The target is ribonuclease VapC from Comamonadaceae.

Target sequence: MSVKYLLDTNTLIYAQKRQGQCLPRIAQHPSEGLVWSVVSLQELAFGMGKSAYPERMKAYLEALKHLYALLNFDGACAERAGQLRAQLALQGTPIGPYDLQIAATALVHGLTLVSRNTREFARVPGLLFEDWYE

Starting minibinder sequence: NKEKKEKEKSIPFLLKVIKIFQDAGNAEALEFVFSILLEVIDSGGALSPEQWKALSSNPAYQELAKQ

Structure prediction before any mutation:
């Protein structure tokens, strides 16, 4: 089974909190078909550092690391993100820097991005995306 | 039912991860992995009798099964 989906930061948060349909949708796929990014790890680690109850997030991150492959933001991702950033800037439709990095990662690896932020990601040429919240 | 068979392929892997967190005493991580397994079972995945015996005796599963 090949990898099909990159889960964005908010989708991971929704699954943790059992919000919407994210956890049921994740369960519909074999674990080898789902990945997450070090960009999301960074964002979740930031949230953990500000939390009054960091041990719950620490445990969740440990579970994610055992369940799903964690993609690095390597040189290929960085180059694609730079190209995408320039393209969106010339179009006058910039997106957030972390969303840009996650979108670039999905493009480099040929993955469908799972995100509720569909308005932002609709701006990214060639990106396949789905919303698993609904 | 191809989608059902895809879900069942995850069961041995999920049980392996459950054992890792059970052995480590990480109840919070264990709860999340069990939640995935319960979703697989609820949608028609099957466990062997030995897998059921191991699962049903796990305190984290017992707590989630009450909900």

All structures and outcomes below are predictions from a structural model, plausible but untested by experiment.

## Variant 1: E3R, K7L, E28D

With E3R, K7L and E28D, the modelled interface improved over the start, making this the running best. On binder helix 2, the shorter D28 kept the salt bridge to target R56 but let go of A59. On helix 1, R3 still grazed target Q28, and L7 lay against it as lysine had. These contacts do not explain the gain.

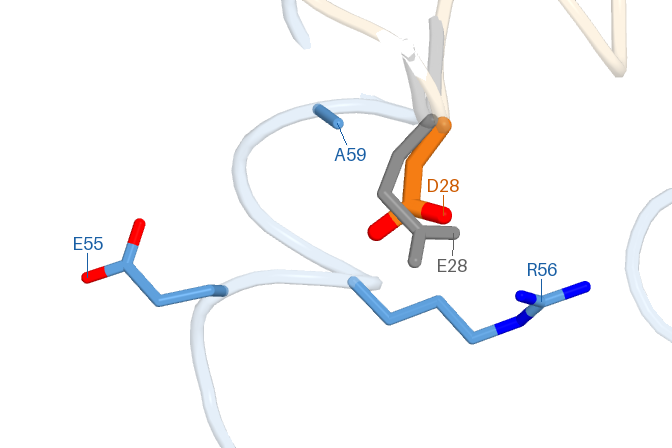
E28D near target E55, R56 and A59, with the old side chain gray, the new one orange and target residues blue. The close-ups each come from a single predicted structure, whose polar contacts are dashed; only those that persist from model to model count as bonds in the text.

## Variant 2: F21S, A29M, F32I

F21S, A29M and F32I were expected to hurt. Binder F21 had covered target E62, A63 and H66, binder A29 had met target A59, and binder F32 had nestled against target L23, Y60 and L67. The binder now sat differently, and none of the replacements held a lasting contact. Losing both rings probably removed much of its hydrophobic grip.

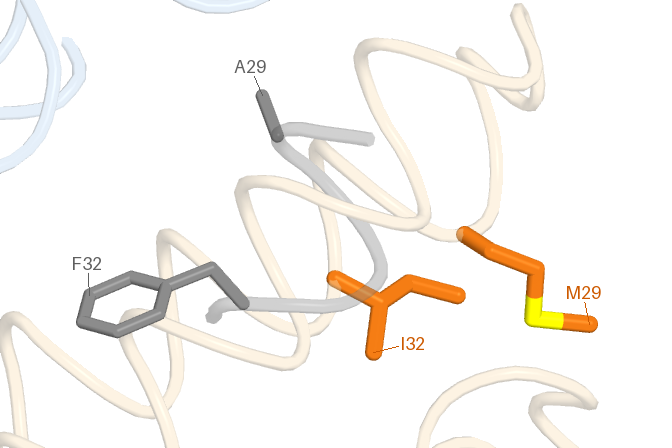
F32I and A29M, with the old binder overlaid on the new pose and no target residue near enough to draw.

## Variant 3: L7Y, F13L, E39D

After L7Y, F13L and E39D, the modelled interaction got much weaker. Binder Y7 stayed against target Q28, while binder L13 kept target L67 but lost S31. On helix 2, D39 only skimmed target L23, P24 and A27, where glutamate had rested. Shorter reach at binder positions 13 and 39 may have loosened the fit.

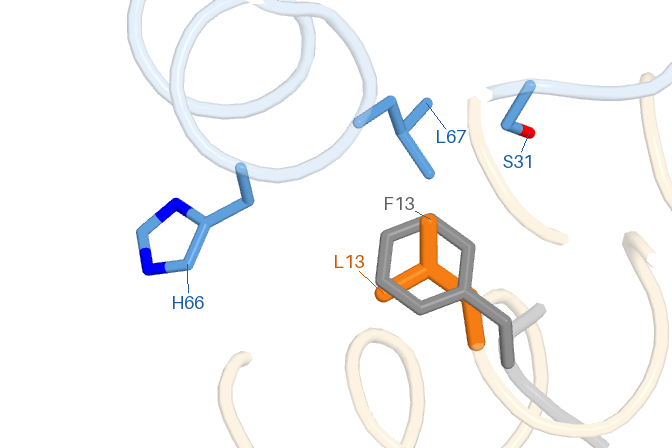
F13L beside target S31, H66 and L67.

## Variant 4: I20R, F32L, S35K

I20R, F32L and S35K left the prediction about level and were not kept. The binder shifted, with R20 and L32 no longer engaging the target. Binder S35 had hydrogen-bonded to target R18, whereas lysine put a like charge against it. The contacts do not explain why this cost so little.

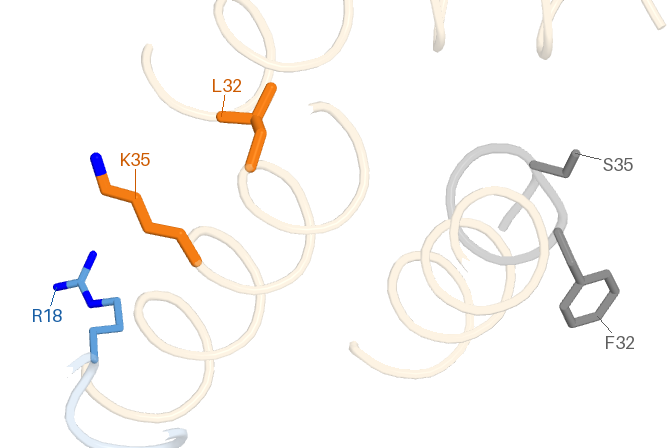
F32L and S35K with target R18, the old binder overlaid on the new pose.

## Variant 5: F13Y, F21Y, D28L

The calculation strongly disfavored F13Y, F21Y and D28L. Both tyrosines hydrogen-bonded to the target helix carrying E62 and H66, but binder I20 and V33 lost their contacts. Binder L28 touched target E55 and R56 but could not form the salt bridge. The new hydrogen bonds apparently did not repay the lost packing and charge pairing.

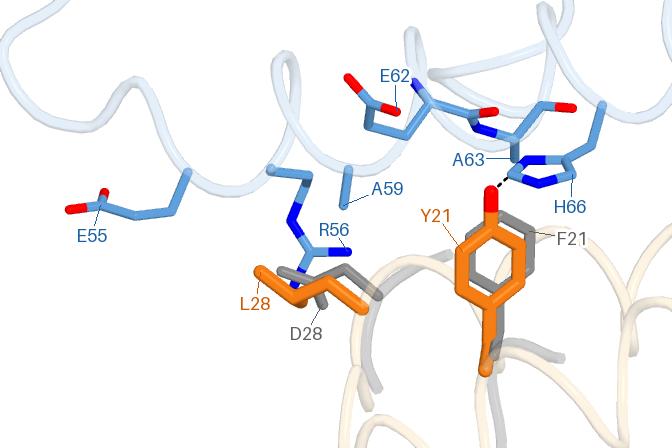
F21Y and D28L with target E55, R56, A59, E62, A63 and H66.

## Variant 6: D28E, V33A, V40M

The variant carrying D28E, V33A and V40M was expected to be a weaker binder. Its E28 still paired with target R56, and its M40 met target A27 as valine had. The small binder A33 no longer reached target L67, a plausible cause, though not tested alone.

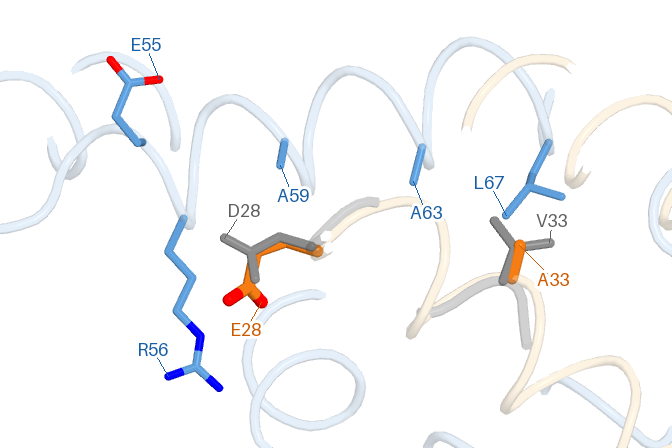
D28E and V33A with target E55, R56, A59, A63 and L67.

## Variant 7: E39Y, G45V

E39Y and G45V were expected to help, and both entered the running best. Binder Y39 lay across target L23, P24 and A27 like the glutamate before it, while loop position 45 remained off the interface. Elsewhere, binder L7 gained contact with target H29 and P30, which may have contributed.

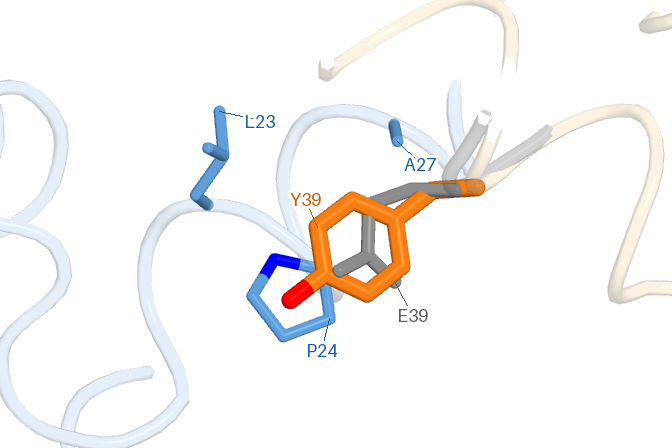
E39Y beside target L23, P24 and A27.

## Variant 8: L14F, F21Q, F32L

L14F, F21Q and F32L were heavily disfavored by the calculation. The binder could not be placed reliably, so its new contacts are unknown. Binder L14 had only brushed target S31 and L67, making the joint loss of the well-packed binder rings F21 and F32 the likelier cause.

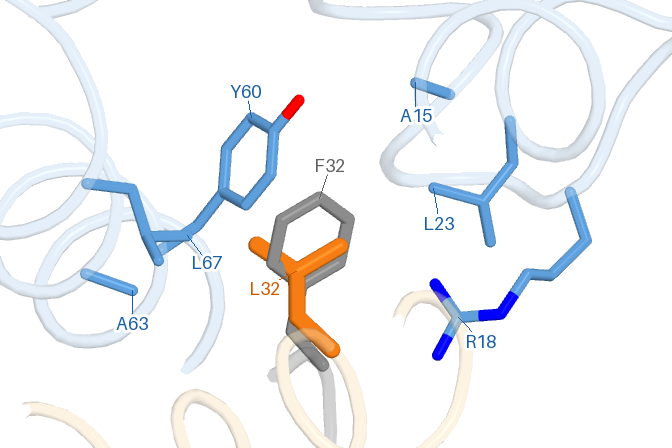
F32L with target A15, R18, L23, Y60, A63 and L67.

## Variant 9: Y39E, V40Q, A54E

With Y39E, V40Q and A54E, the modelled interaction got stronger, giving a new running best. The restored binder E39 touched target P24 and A27 but not L23, and position 54 on helix 3 stayed out of contact. Binder Q40 kept valine's contact with target A27 and added a hydrogen bond to its backbone. A valine side chain cannot do that, so the amide is a reasonable, unproven explanation.

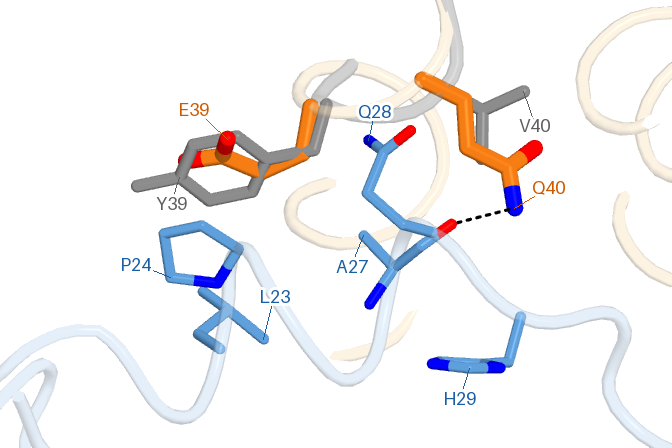
Y39E and V40Q with target L23, P24, A27, Q28 and H29.

## Variant 10: R3A, F13W, A29V

R3A, F13W and A29V made the modelled interface deteriorate sharply. Binder A3 lost a glancing contact with target Q28, and binder V29 reached target A63 as well as A59. Binder W13 left target S31 and L67 for H66, hydrogen-bonding to its backbone, while binder I20 lost hold of that histidine. The larger ring may have fitted poorly here.

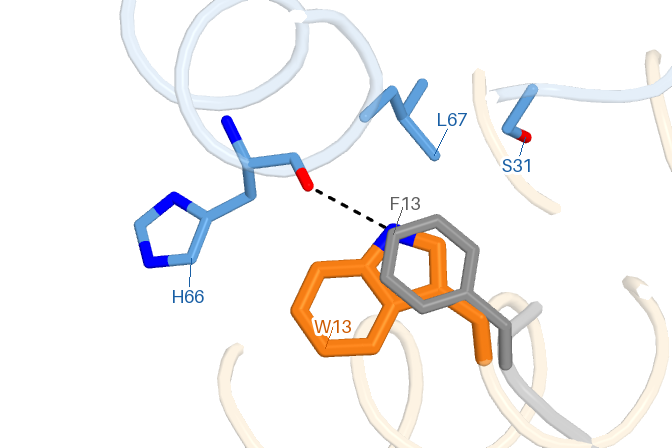
F13W beside target S31, H66 and L67.

## Variant 11: F21Y, V33L, S43D

F21Y, V33L and S43D were expected to give a much weaker binder. Its Y21 kept phenylalanine's contacts and added hydrogen bonds to target E62 and H66, while its L33 reached target A63 alongside L67. Binder D43 lost serine's hydrogen bond to target Q28. That loss, or the cost of stripping water from the tyrosine hydroxyl, may have outweighed the additions.

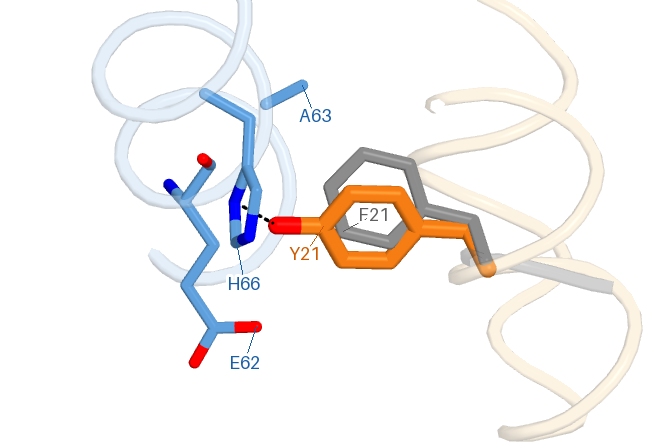
F21Y beside target E62, A63 and H66.

## Variant 12: E6P, S10R, F32Q

E6P, S10R and F32Q were expected to hurt badly, and no dependable placement emerged. Binder E6 had hydrogen-bonded to target S2, and binder S10 had grazed target P30 and E32. Proline could have disrupted helix 1, arginine could have crowded the interface, and polar glutamine probably suited the target's L23, Y60 and L67 patch poorly.

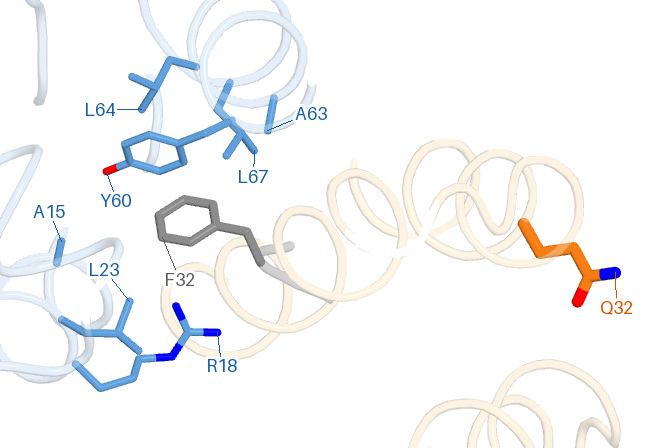
F32Q overlaid on the earlier design's pose, with target A15, R18, L23, Y60, A63, L64 and L67.

## Variant 13: L14Y, I20V, E39D

The modelled interaction got weaker with L14Y, I20V and E39D. Binder Y14 met target L67 more fully than leucine had, and binder D39 retained target P24 and A27. The smaller binder V20 hardly reached target H66, which may account for some of the decline.

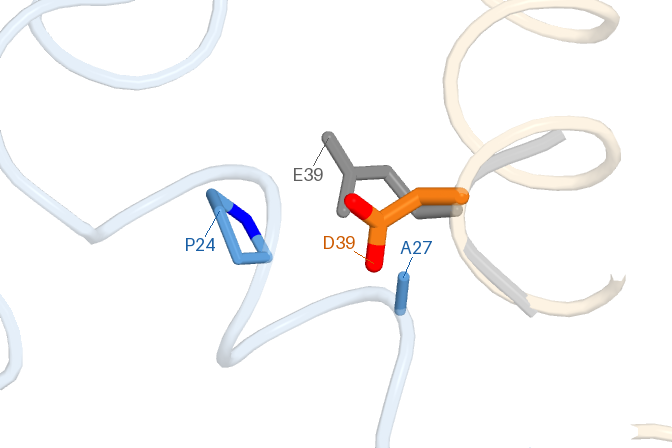
E39D beside target P24 and A27.

## Variant 14: K4L, I20K, I36V

K4L, I20K and I36V were expected to make little difference, and the running best stood. Binder position 4 stayed off the interface, binder K20 kept the contact with target H66, and binder V36 kept the one with target A27. Lysine's hydrocarbon stem may have stood in for isoleucine.

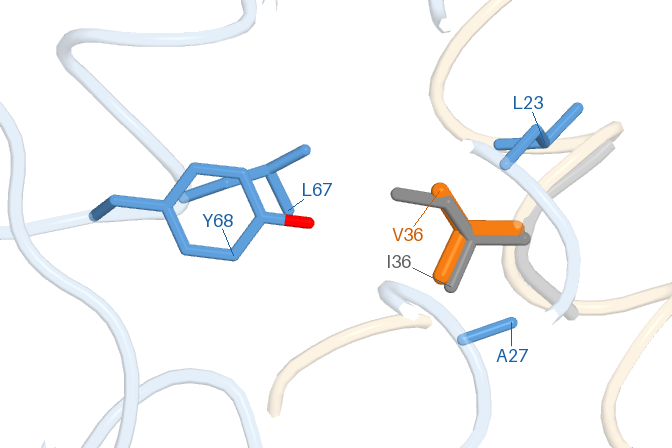
I36V with target L23, A27, L67 and Y68.

## Variant 15: S35T, E39R, S43I

The calculation was roughly indifferent to S35T, E39R and S43I, which were not carried forward. Binder T35 preserved the hydrogen bond to target R18, and binder R39 still lay against target P24 and A27, suggesting that reach mattered more than charge there. Binder I43 gave up the hydrogen bond to target Q28, and binder Q40 lost its packing against target A27, without evident net cost.

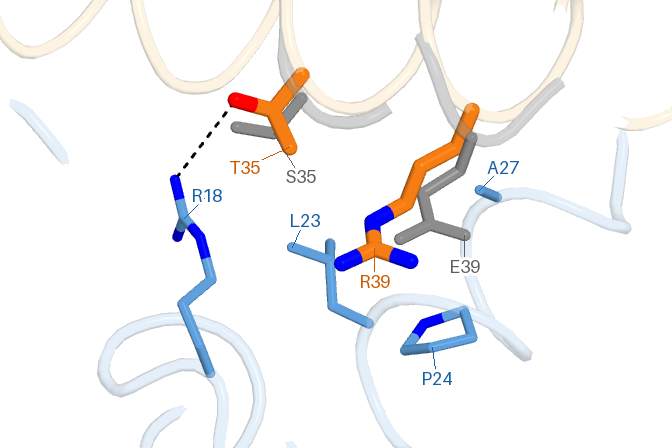
E39R and S35T with target R18, L23, P24 and A27.

## Variant 16: F13Q, L14W, F32W

With F13Q, L14W and F32W, the modelled interface deteriorated greatly. Binder Q13 only brushed target S31 and H66, and binder W32 kept target Y60 but traded L23 and L67 for A63. Although binder W14 settled against target L67, that apparently could not replace the cover lost from binder positions 13, 32 and 33.

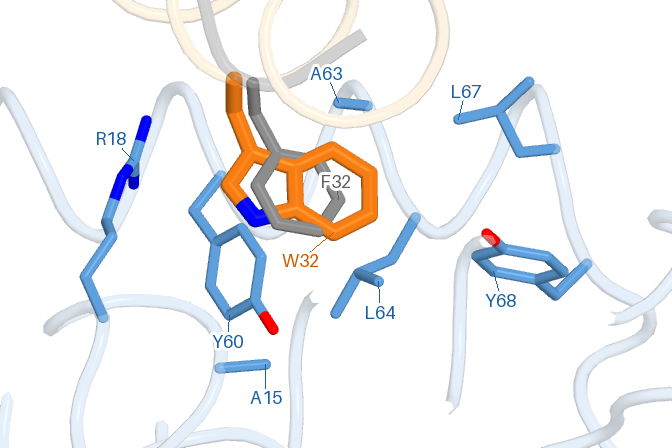
F32W with target A15, R18, Y60, A63, L64, L67 and Y68.

## What the predictions favor

Variant 9 was the overall best, expected to be a far stronger binder than the start. It carried E3R, K7L, E28D, V40Q, G45V and A54E.

Final sequence: NKRKKELEKSIPFLLKVIKIFQDAGNADALEFVFSILLEQIDSGVALSPEQWKELSSNPAYQELAKQ

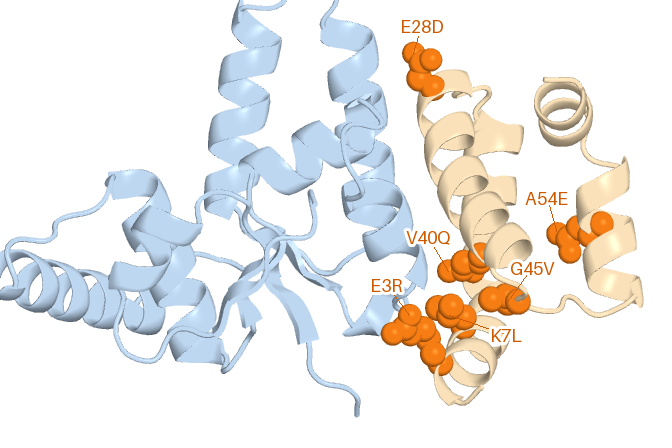
The final complex, with the target pale blue, the binder pale orange and side chains that differ from the start as orange spheres.

Because substitutions came in groups, preferences at single positions are inferences. The predictions favor a hydrophobic core of binder phenylalanines: F13 against target S31 and L67, F21 against target E62, A63 and H66, and F32 against target L23, Y60 and L67. Binder V17 and V33 complete the cover of target L67, and position 20 appears to need enough length to reach target H66.

Around that core, they favor binder L7 against target Q28 to P30, an acid at binder position 28 near target R56, and a small hydroxyl side chain at 35 for target R18. Target A27 is best met by an aliphatic binder residue at 36, something longer than aspartate at 39, and glutamine at 40.

They argue against shrinking binder V33 or replacing the phenylalanines, even with rings that add hydrogen bonds. Every variant that changed one of those phenylalanines fared worse, except one containing F32L that held level in a different pose.